The starting design is an antibody Fv modelled against YigI, a bacterial medium/long-chain acyl-CoA thioesterase. It sits on a helix near the target's N-terminus, with CDR-H3 reaching across to a neighbouring strand. Every structure and outcome here is computed, and no binding has been measured.

Target: MIVSDADYELKVRSSFDKQNLMKTLGAQLVAVGPGTCEIELPFSSSLGQQHGFLHAGATTSIADSAAGYAAYTLTPKGSSVLTTELKINLLSPAQGERFFARAEVLKAGKTLTVVTSKVFAVQKGQEKLCAFLTASIMTVPHAETI

Starting design: VH: QVQLQESGPGLVKPSETLSLTCTVSGGSISGGYYDWGWIRQPPGKGLEWIGSIYYDGSTYYNPSLKSRVTISVDTSKNQFSLKMNSMTAADTAVYYCARVIRFRRVRYNGGKIVIIDYWGQGTLVTVSS VL: QSALTQPPSVSGAPGQRVAISCTGSSALIGEEESVHWYQQLPRTAPKLLIYGNNKRRSGVPDRFSGSQSGTSASLVITGLQPEDEADYFCQSYDNSLDAVVFGTGTKVTVL

Predicted complex (target, then binder):
Amino acid sequence: MIVSDADYELKVRSSFDKQNLMKTLGAQLVAVGPGTCEIELPFSSSLGQQHGFLHAGATTSIADSAAGYAAYTLTPKGSSVLTTELKINLLSPAQGERFFARAEVLKAGKTLTVVTSKVFAVQKGQEKLCAFLTASIMTVPHAETI
Amino acid sequence: QVQLQESGPGLVKPSETLSLTCTVSGGSISGGYYDWGWIRQPPGKGLEWIGSIYYDGSTYYNPSLKSRVTISVDTSKNQFSLKMNSMTAADTAVYYCARVIRFRRVRYNGGKIVIIDYWGQGTLVTVSS
Amino acid sequence: QSALTQPPSVSGAPGQRVAISCTGSSALIGEEESVHWYQQLPRTAPKLLIYGNNKRRSGVPDRFSGSQSGTSASLVITGLQPEDEADYFCQSYDNSLDAVVFGTGTKVTVL
């Protein structure tokens, strides 16, 4: 992937730190690269569903955020991104001490970027794929400032 | 590309209040991706952090200056401002406004990382009777 | 009390290598992504040169590099050129004071 903003890591890290949903979840940005993003979420009982697994809402939130930031690494200076469509397949129970959403751009167009995001549950040092997301991410030019 | 320009008086009398404004162009304060800061440099000397503001009004001040400093933002004008009370000759300096990147370090109770990625040209403020 | 100490000056002939040290407490330097470097050409504003210990800002020549080991960070200029004559400042963040800390500054002279 070829970036148009060589300082893409600075903008992504600044934006992530200011995202209130990720703060509320306790999520952390652990890696960002050209067309890639990795978000970690430690499990908390406040994020669990009635059977003690990570709630699908939390799984979806980190998967979508990772996808959006993966696309954001490839956008020009002064532009931003919005998710326009996402689909997540919940492949197995989200049971673990922590979770990683790993996103990767499949195709970057001028306006539309298609991204995949995989969520892994980590239990006692072993990773298991628990969700798969595809997203369409729209680049909003310099006029998108809110 | 973002540009920052300081404006305000170049001369301030002792005990009076300095008031400076920074006008941001090529980017938006209300975009919420960055903090906006002030740094000063006495002639021939090093750099001193004054403080910064996020567009929601949250401020982060240098503790040694906090009692005399107020930073404010006007998102409708795409400007942020510095007021510094009780000026003395020791406050004579070039004052820079800046765009600031602030985020938390990855895991292990990591602290904050603060980077100053764009600086204004600076404006000399002389404190003299 | 937090301080980042740099040598007041270093010098080199064109084409040579110079290194600028920045030393401080482990709270200021001893972690990932702690130290940033700024170049201030004569009568101009500083500009960001290196961030996160070793990452070069876009447009900065590759003869500039940064590193960190223990409680020391270093900025290295190889192939020194006349236009590199400037003041250089390291910078970190003091989390206990919630404040930016600048180094004492180093003047680089090209002989």

Binder residues carry H: or L: and target residues have no prefix; numbering is sequential along each chain. The helix is highly charged: L:K55 pairs with E9, L:E33 with R13, H:R104 with D17 and H:D35 with K18. H:I101 and L:Y51 cover the hydrophobic L10, while L:R57 and L:S58 hold D7 in the preceding loop. Each trial makes swaps in the template, meaning the best design so far.

Trial 1 combines H:S30->N, H:F103->E and H:V106->Y. H:S30 has no lasting contact, H:F103 lies against R13 and D17, and H:V106 rests on V30. The modelled interaction is about as strong as before, so the template stays. H:E103 forms a salt bridge with R13 and H:Y106 engages Q28, but H:R104 loses its bridge to D17. Gains and losses may cancel.

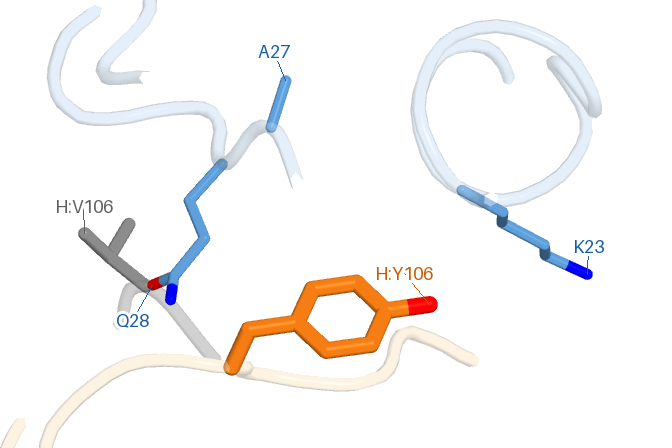
H:V106->Y near K23, A27 and Q28, with the old binder laid onto the new pose (old side chain gray, new orange, target blue). Throughout, dashed lines are the polar contacts of just the one model drawn; only those that persist from model to model count as bonds in the text.

Trial 2 makes H:S28->V, H:R104->Y and L:E33->Q. The serine grazes T145, while the other two pair with D17 and R13. The variant is far less likely to bind, by the model, and is dropped. No reliable placement emerges. Removing two salt bridges together is a plausible cause, though no swap is isolated.

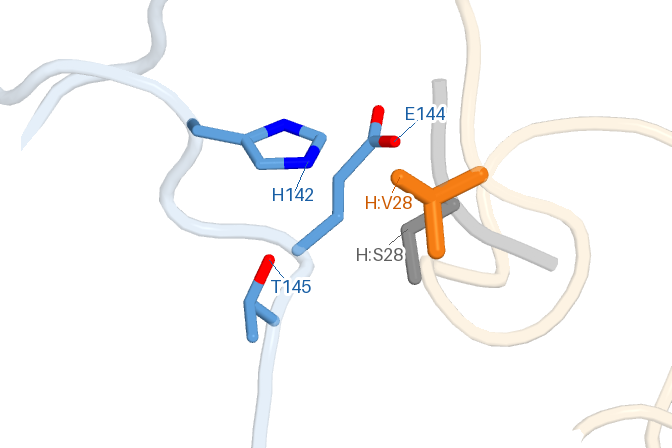
H:S28->V near H142, E144 and T145.

Trial 3 tests H:F103->D alone, replacing the CDR-H3 ring that covers R13 and D17. The swap is expected to reduce affinity sharply and is discarded. The model cannot place this binder with confidence. A short carboxylate might be repelled by D17 without reaching R13 as the longer glutamate did.

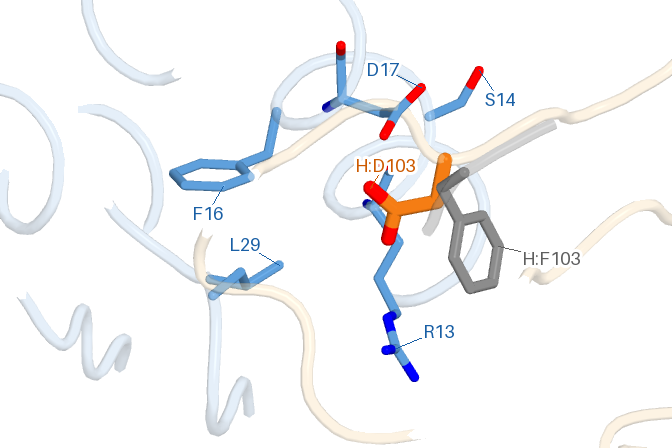
H:F103->D laid onto the earlier pose, beside R13, S14 and D17.

Trial 4 makes H:R102->K. The arginine has a backbone hydrogen bond to K18, but also brings its own positive charge close to that lysine. The modelled interaction gets stronger, and this becomes the template. H:K102 only brushes S14, D17 and K18, and H:Y33 settles against S14. The charge is unchanged, so the benefit probably comes from holding it farther from K18.

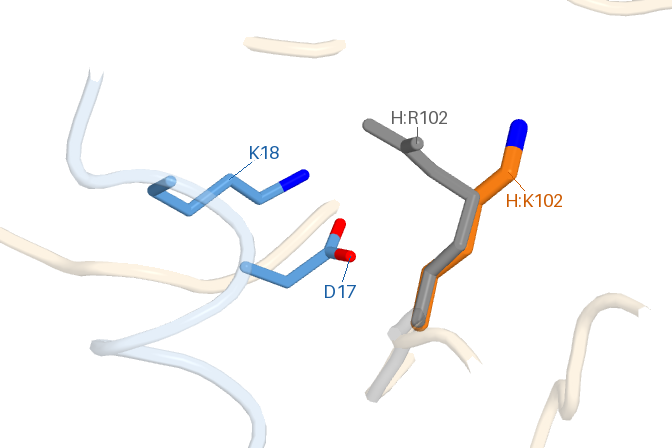
H:R102->K beside D17 and K18.

Trial 5 pairs H:V106->P, at the V30 contact, with L:E33->Y, at the CDR-L1 salt bridge to R13. The pair is superior by the score, and both swaps are carried forward. L:Y33 lies against E9 and R13 and hydrogen-bonds to both. The proline touches lightly, and H:R107 takes over at V30. A neutral hydroxyl may suit these adjacent opposite charges better than an acid, although proline's stiffening of the loop could also contribute.

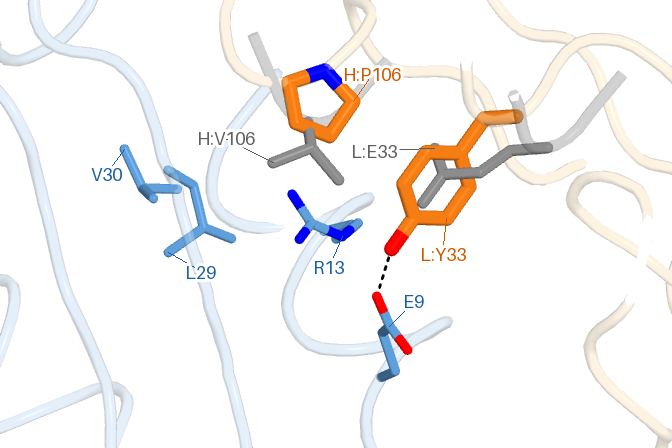
H:V106->P and L:E33->Y with E9, R13, L29 and V30.

Trial 6 makes H:F103->I and L:Y33->Q, replacing the rings over R13 and D17 and over E9 and R13, respectively. The modelled interaction gets much weaker, and neither swap is kept. H:I103 retains only R13, and L:Q33 finds no stable partner. Stripping both rings from around R13 may be the cost.

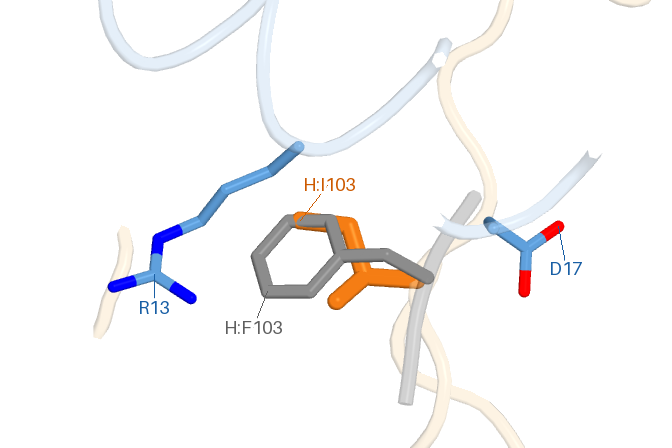
H:F103->I beside R13 and D17.

Trial 7 tries H:R107->W where the arginine leans on V30. This is inferior by the score, so arginine stays. The tryptophan merely skims Q28, V30 and E40. A flexible chain probably fits this strand surface more easily than a broad, rigid ring.

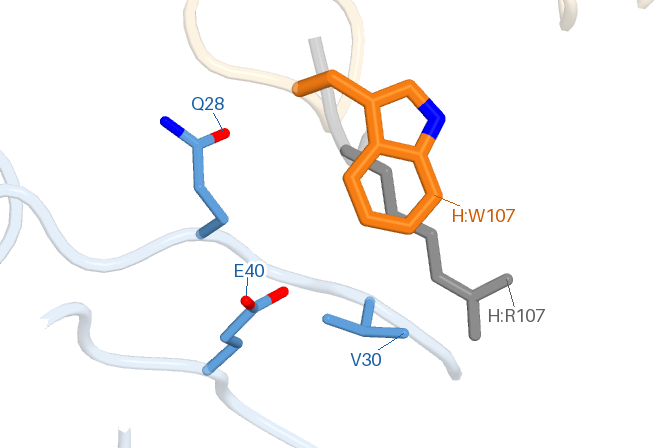
H:R107->W near Q28, V30 and E40.

Trial 8, H:F103->G, removes the side chain over R13 and D17 altogether. Expected affinity is essentially unchanged, and the template stands. Glycine hardly reaches D17 and H:R104 loses its backbone bond there, but H:P106 meets V30 in place of H:R107, and L:R57 meets L10. The ring thus seems dispensable, which suggests that aspartate's problem was what it added.

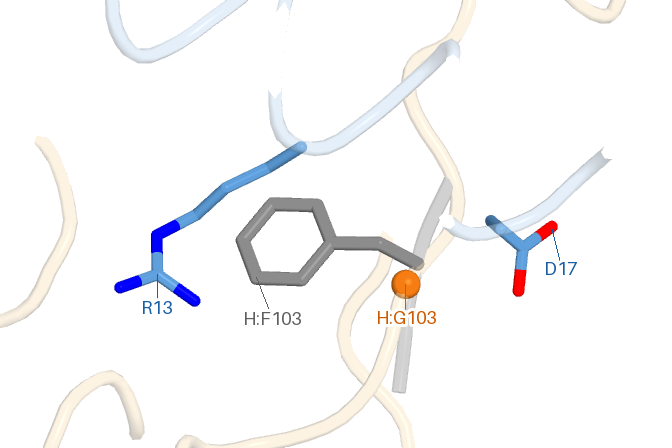
H:F103->G beside R13 and D17.

Trial 9 makes two CDR-H1 swaps, H:G32->L and H:D35->E. The glycine is in faint contact with H142, and the aspartate pairs with K18. By the model, binding becomes much less likely, and both are set aside. H:E35 fails to keep the salt bridge, and H:L32 adds only glancing contacts. The bridge may depend on side-chain length, or the loop may need its glycine.

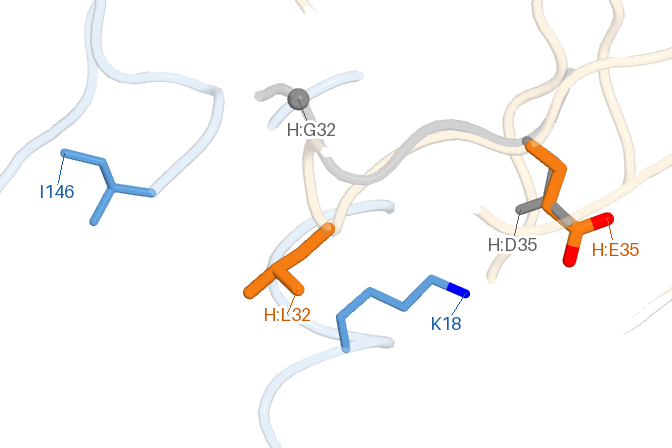
H:G32->L and H:D35->E near K18 and I146, with the old binder laid onto the new pose.

Trial 10 combines L:Y51->T, a framework position against L10, with L:S58->I, where the CDR-L2 serine hydrogen-bonds to D7. The pair is expected to reduce affinity greatly and is not adopted. The predicted placement is unreliable. Threonine offers L10 less surface and isoleucine has no hydroxyl for D7, so either could be responsible.

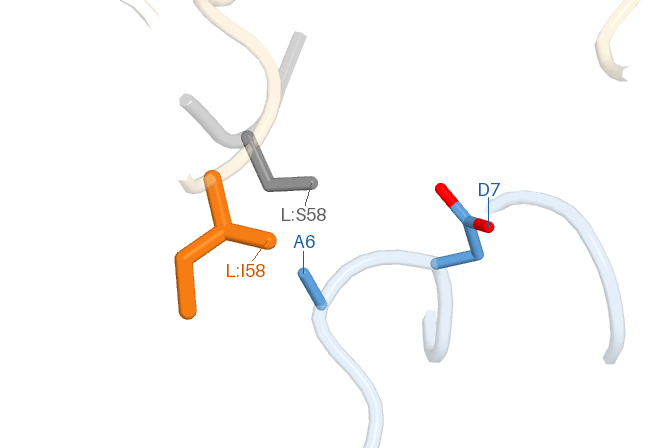
L:S58->I beside A6 and D7.

Trial 11 makes H:I101->Y, at the CDR-H3 residue touching L10 and S14. The swap is expected to enhance affinity and enters the template. Tyrosine keeps only L10, but H:K102 gains a backbone bond to K18, H:F103 reaches S14 and L:Y51 bonds to D7. Other links go, including the L:K55 bridge to E9, so the contacts do not clearly explain the gain.

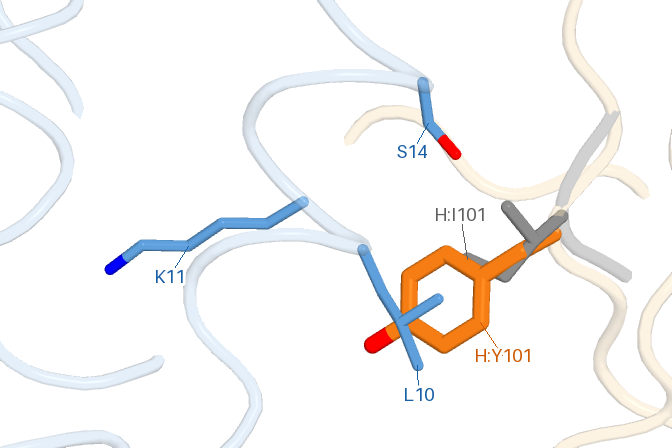
H:I101->Y with L10, K11 and S14.

Trial 12 tests L:K55->F, where the lysine now only just reaches E9. The result is far inferior by the score, and lysine remains. Phenylalanine touches E9 just as lightly, so contacts explain little. A positive charge near this acidic stretch may matter even without a close salt bridge.

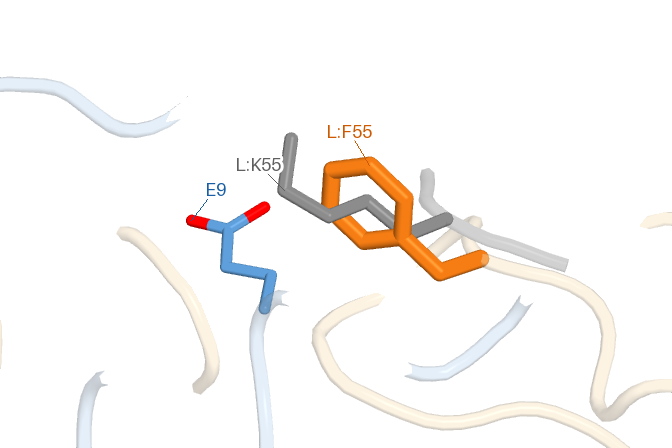
L:K55->F beside E9.

Trial 13 makes H:G31->F at a CDR-H1 glycine that grazes H142. The design is about as likely to bind, by the model, and the template is unchanged. The ring lies against G78, A143 and E144, and H:S28 gains a backbone-to-backbone hydrogen bond with E144. Extra contact does not automatically bring a better prediction.

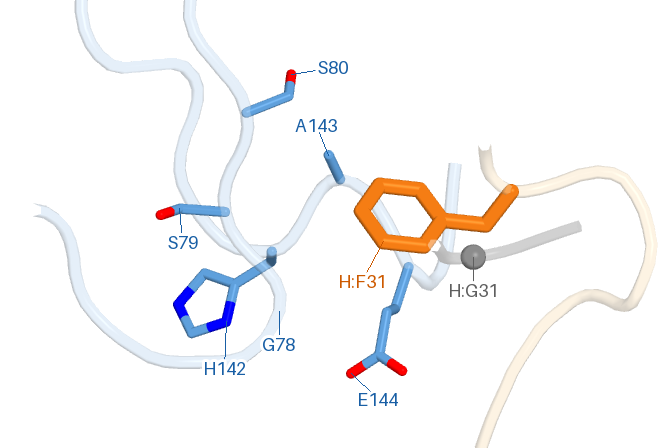
H:G31->F among G78, S80, A143 and E144.

Trial 14 combines H:Y108->E and H:I115->F, at residues in light contact with Q28 and L10. Expected affinity is greatly reduced, and both are dropped. The model finds no dependable arrangement, leaving the cause open. These peripheral residues might help shape the long CDR-H3.

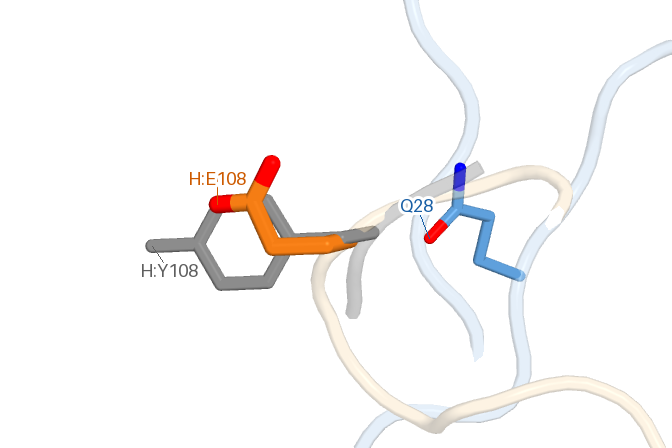
H:Y108->E near Q28.

Trial 15 makes H:S28->L, H:G31->F and H:Y101->I. Here the serine has no persistent partner, the glycine skims H142 and the tyrosine covers L10. The modelled interaction gets stronger, and all three enter the template. The binder shifts: H:L28 bonds backbone to backbone with E144 and rests on T145 and I146, H:F31 meets S80, A143 and E144, and H:I101 spans L10 and S14 again. Since H:F31 alone made no difference, the gain probably depends on the combination.

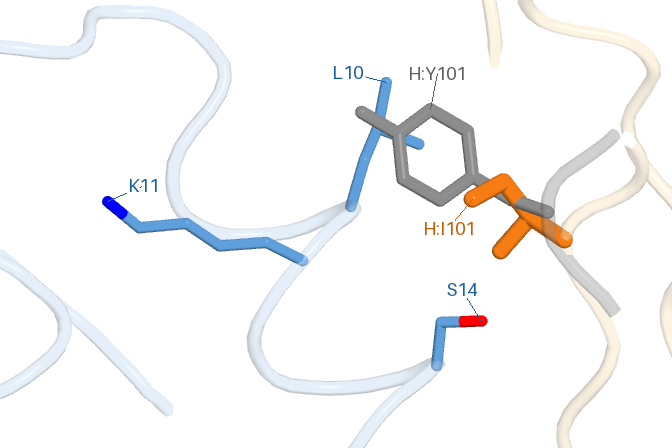
H:Y101->I with L10, K11 and S14.

Trial 16 tests H:L28->S, reversing the swap that lies along E144, T145 and I146. The variant is level by the score, so the template keeps leucine. Serine preserves the E144 backbone bond and the T145 contact, and hydrogen-bonds to the I146 backbone. Leucine therefore seems unnecessary, pointing to H:F31 together with H:I101 as the source of the previous gain.

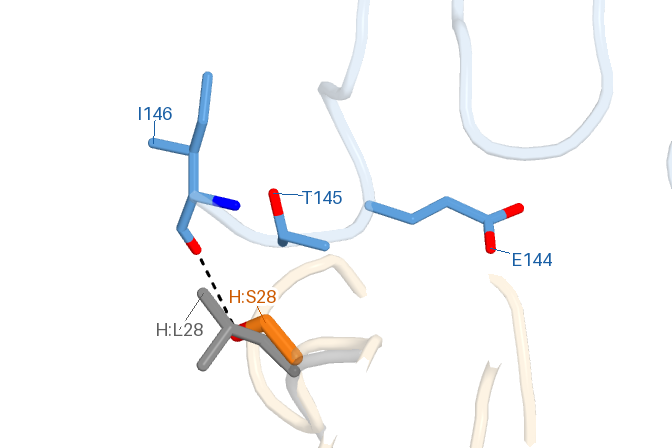
H:L28->S with E144, T145 and I146.

Trial 17 pairs H:F31->R with L:Y51->L, replacing the ring against S80, A143 and E144 and the ring against L10. The modelled interaction gets far weaker, and the template stays. Leucine still touches L10. Arginine keeps E144 and bonds to the I146 backbone but leaves S80 and A143, while H:Y33 loses Y72 and S80. Disruption of this CDR-H1 patch is a plausible cause, though the light-chain swap may share the blame.

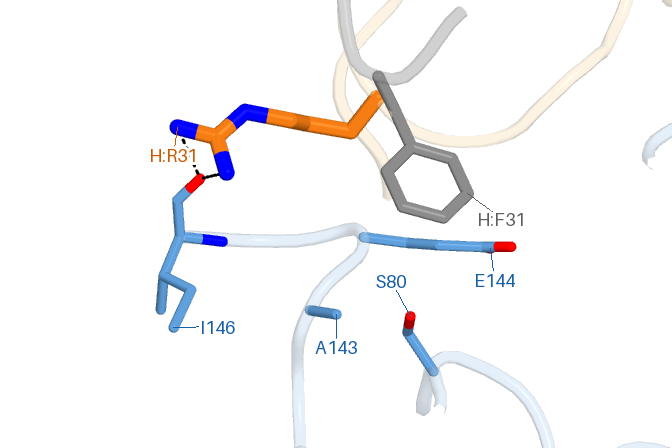
H:F31->R with S80, A143, E144 and I146.

The best design overall comes from trial 15. It carries H:S28->L, H:G31->F, H:R102->K, H:V106->P and L:E33->Y, has a confidently predicted interface, and is far more likely to bind than the starting design, by the model.

Final design: VH: QVQLQESGPGLVKPSETLSLTCTVSGGLISFGYYDWGWIRQPPGKGLEWIGSIYYDGSTYYNPSLKSRVTISVDTSKNQFSLKMNSMTAADTAVYYCARVIKFRRPRYNGGKIVIIDYWGQGTLVTVSS VL: QSALTQPPSVSGAPGQRVAISCTGSSALIGEEYSVHWYQQLPRTAPKLLIYGNNKRRSGVPDRFSGSQSGTSASLVITGLQPEDEADYFCQSYDNSLDAVVFGTGTKVTVL

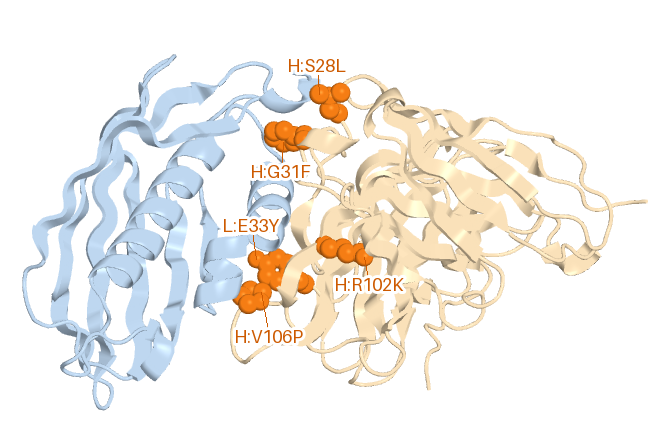
The final complex, with the target pale blue, the binder pale orange and side chains that differ from the start as orange spheres.

The predictions favor a binder that follows the helix's pattern of charge: L:R57 and the L:S58 hydroxyl at D7, a positive L:K55 near E9, a tyrosine at L:33 spanning E9 and R13, and the short acid H:D35 at K18. L10 is covered by L:Y51 and a hydrophobic H:101, with isoleucine favored once H:F31 is present. H:F31, H:Y33 and H:Y34 extend the interface from S14 toward S80 and the C-terminus, where H:28 contributes a backbone bond with either serine or leucine. H:P106 and H:R107 cover V30.

The predictions disfavor aspartate at H:103, tryptophan at H:107 and phenylalanine at L:55, and prefer lysine to arginine at H:102, beside K18. Variants that replace L:Y51 or H:D35, or put glutamine at L:33, also fare poorly, though each carries other swaps too.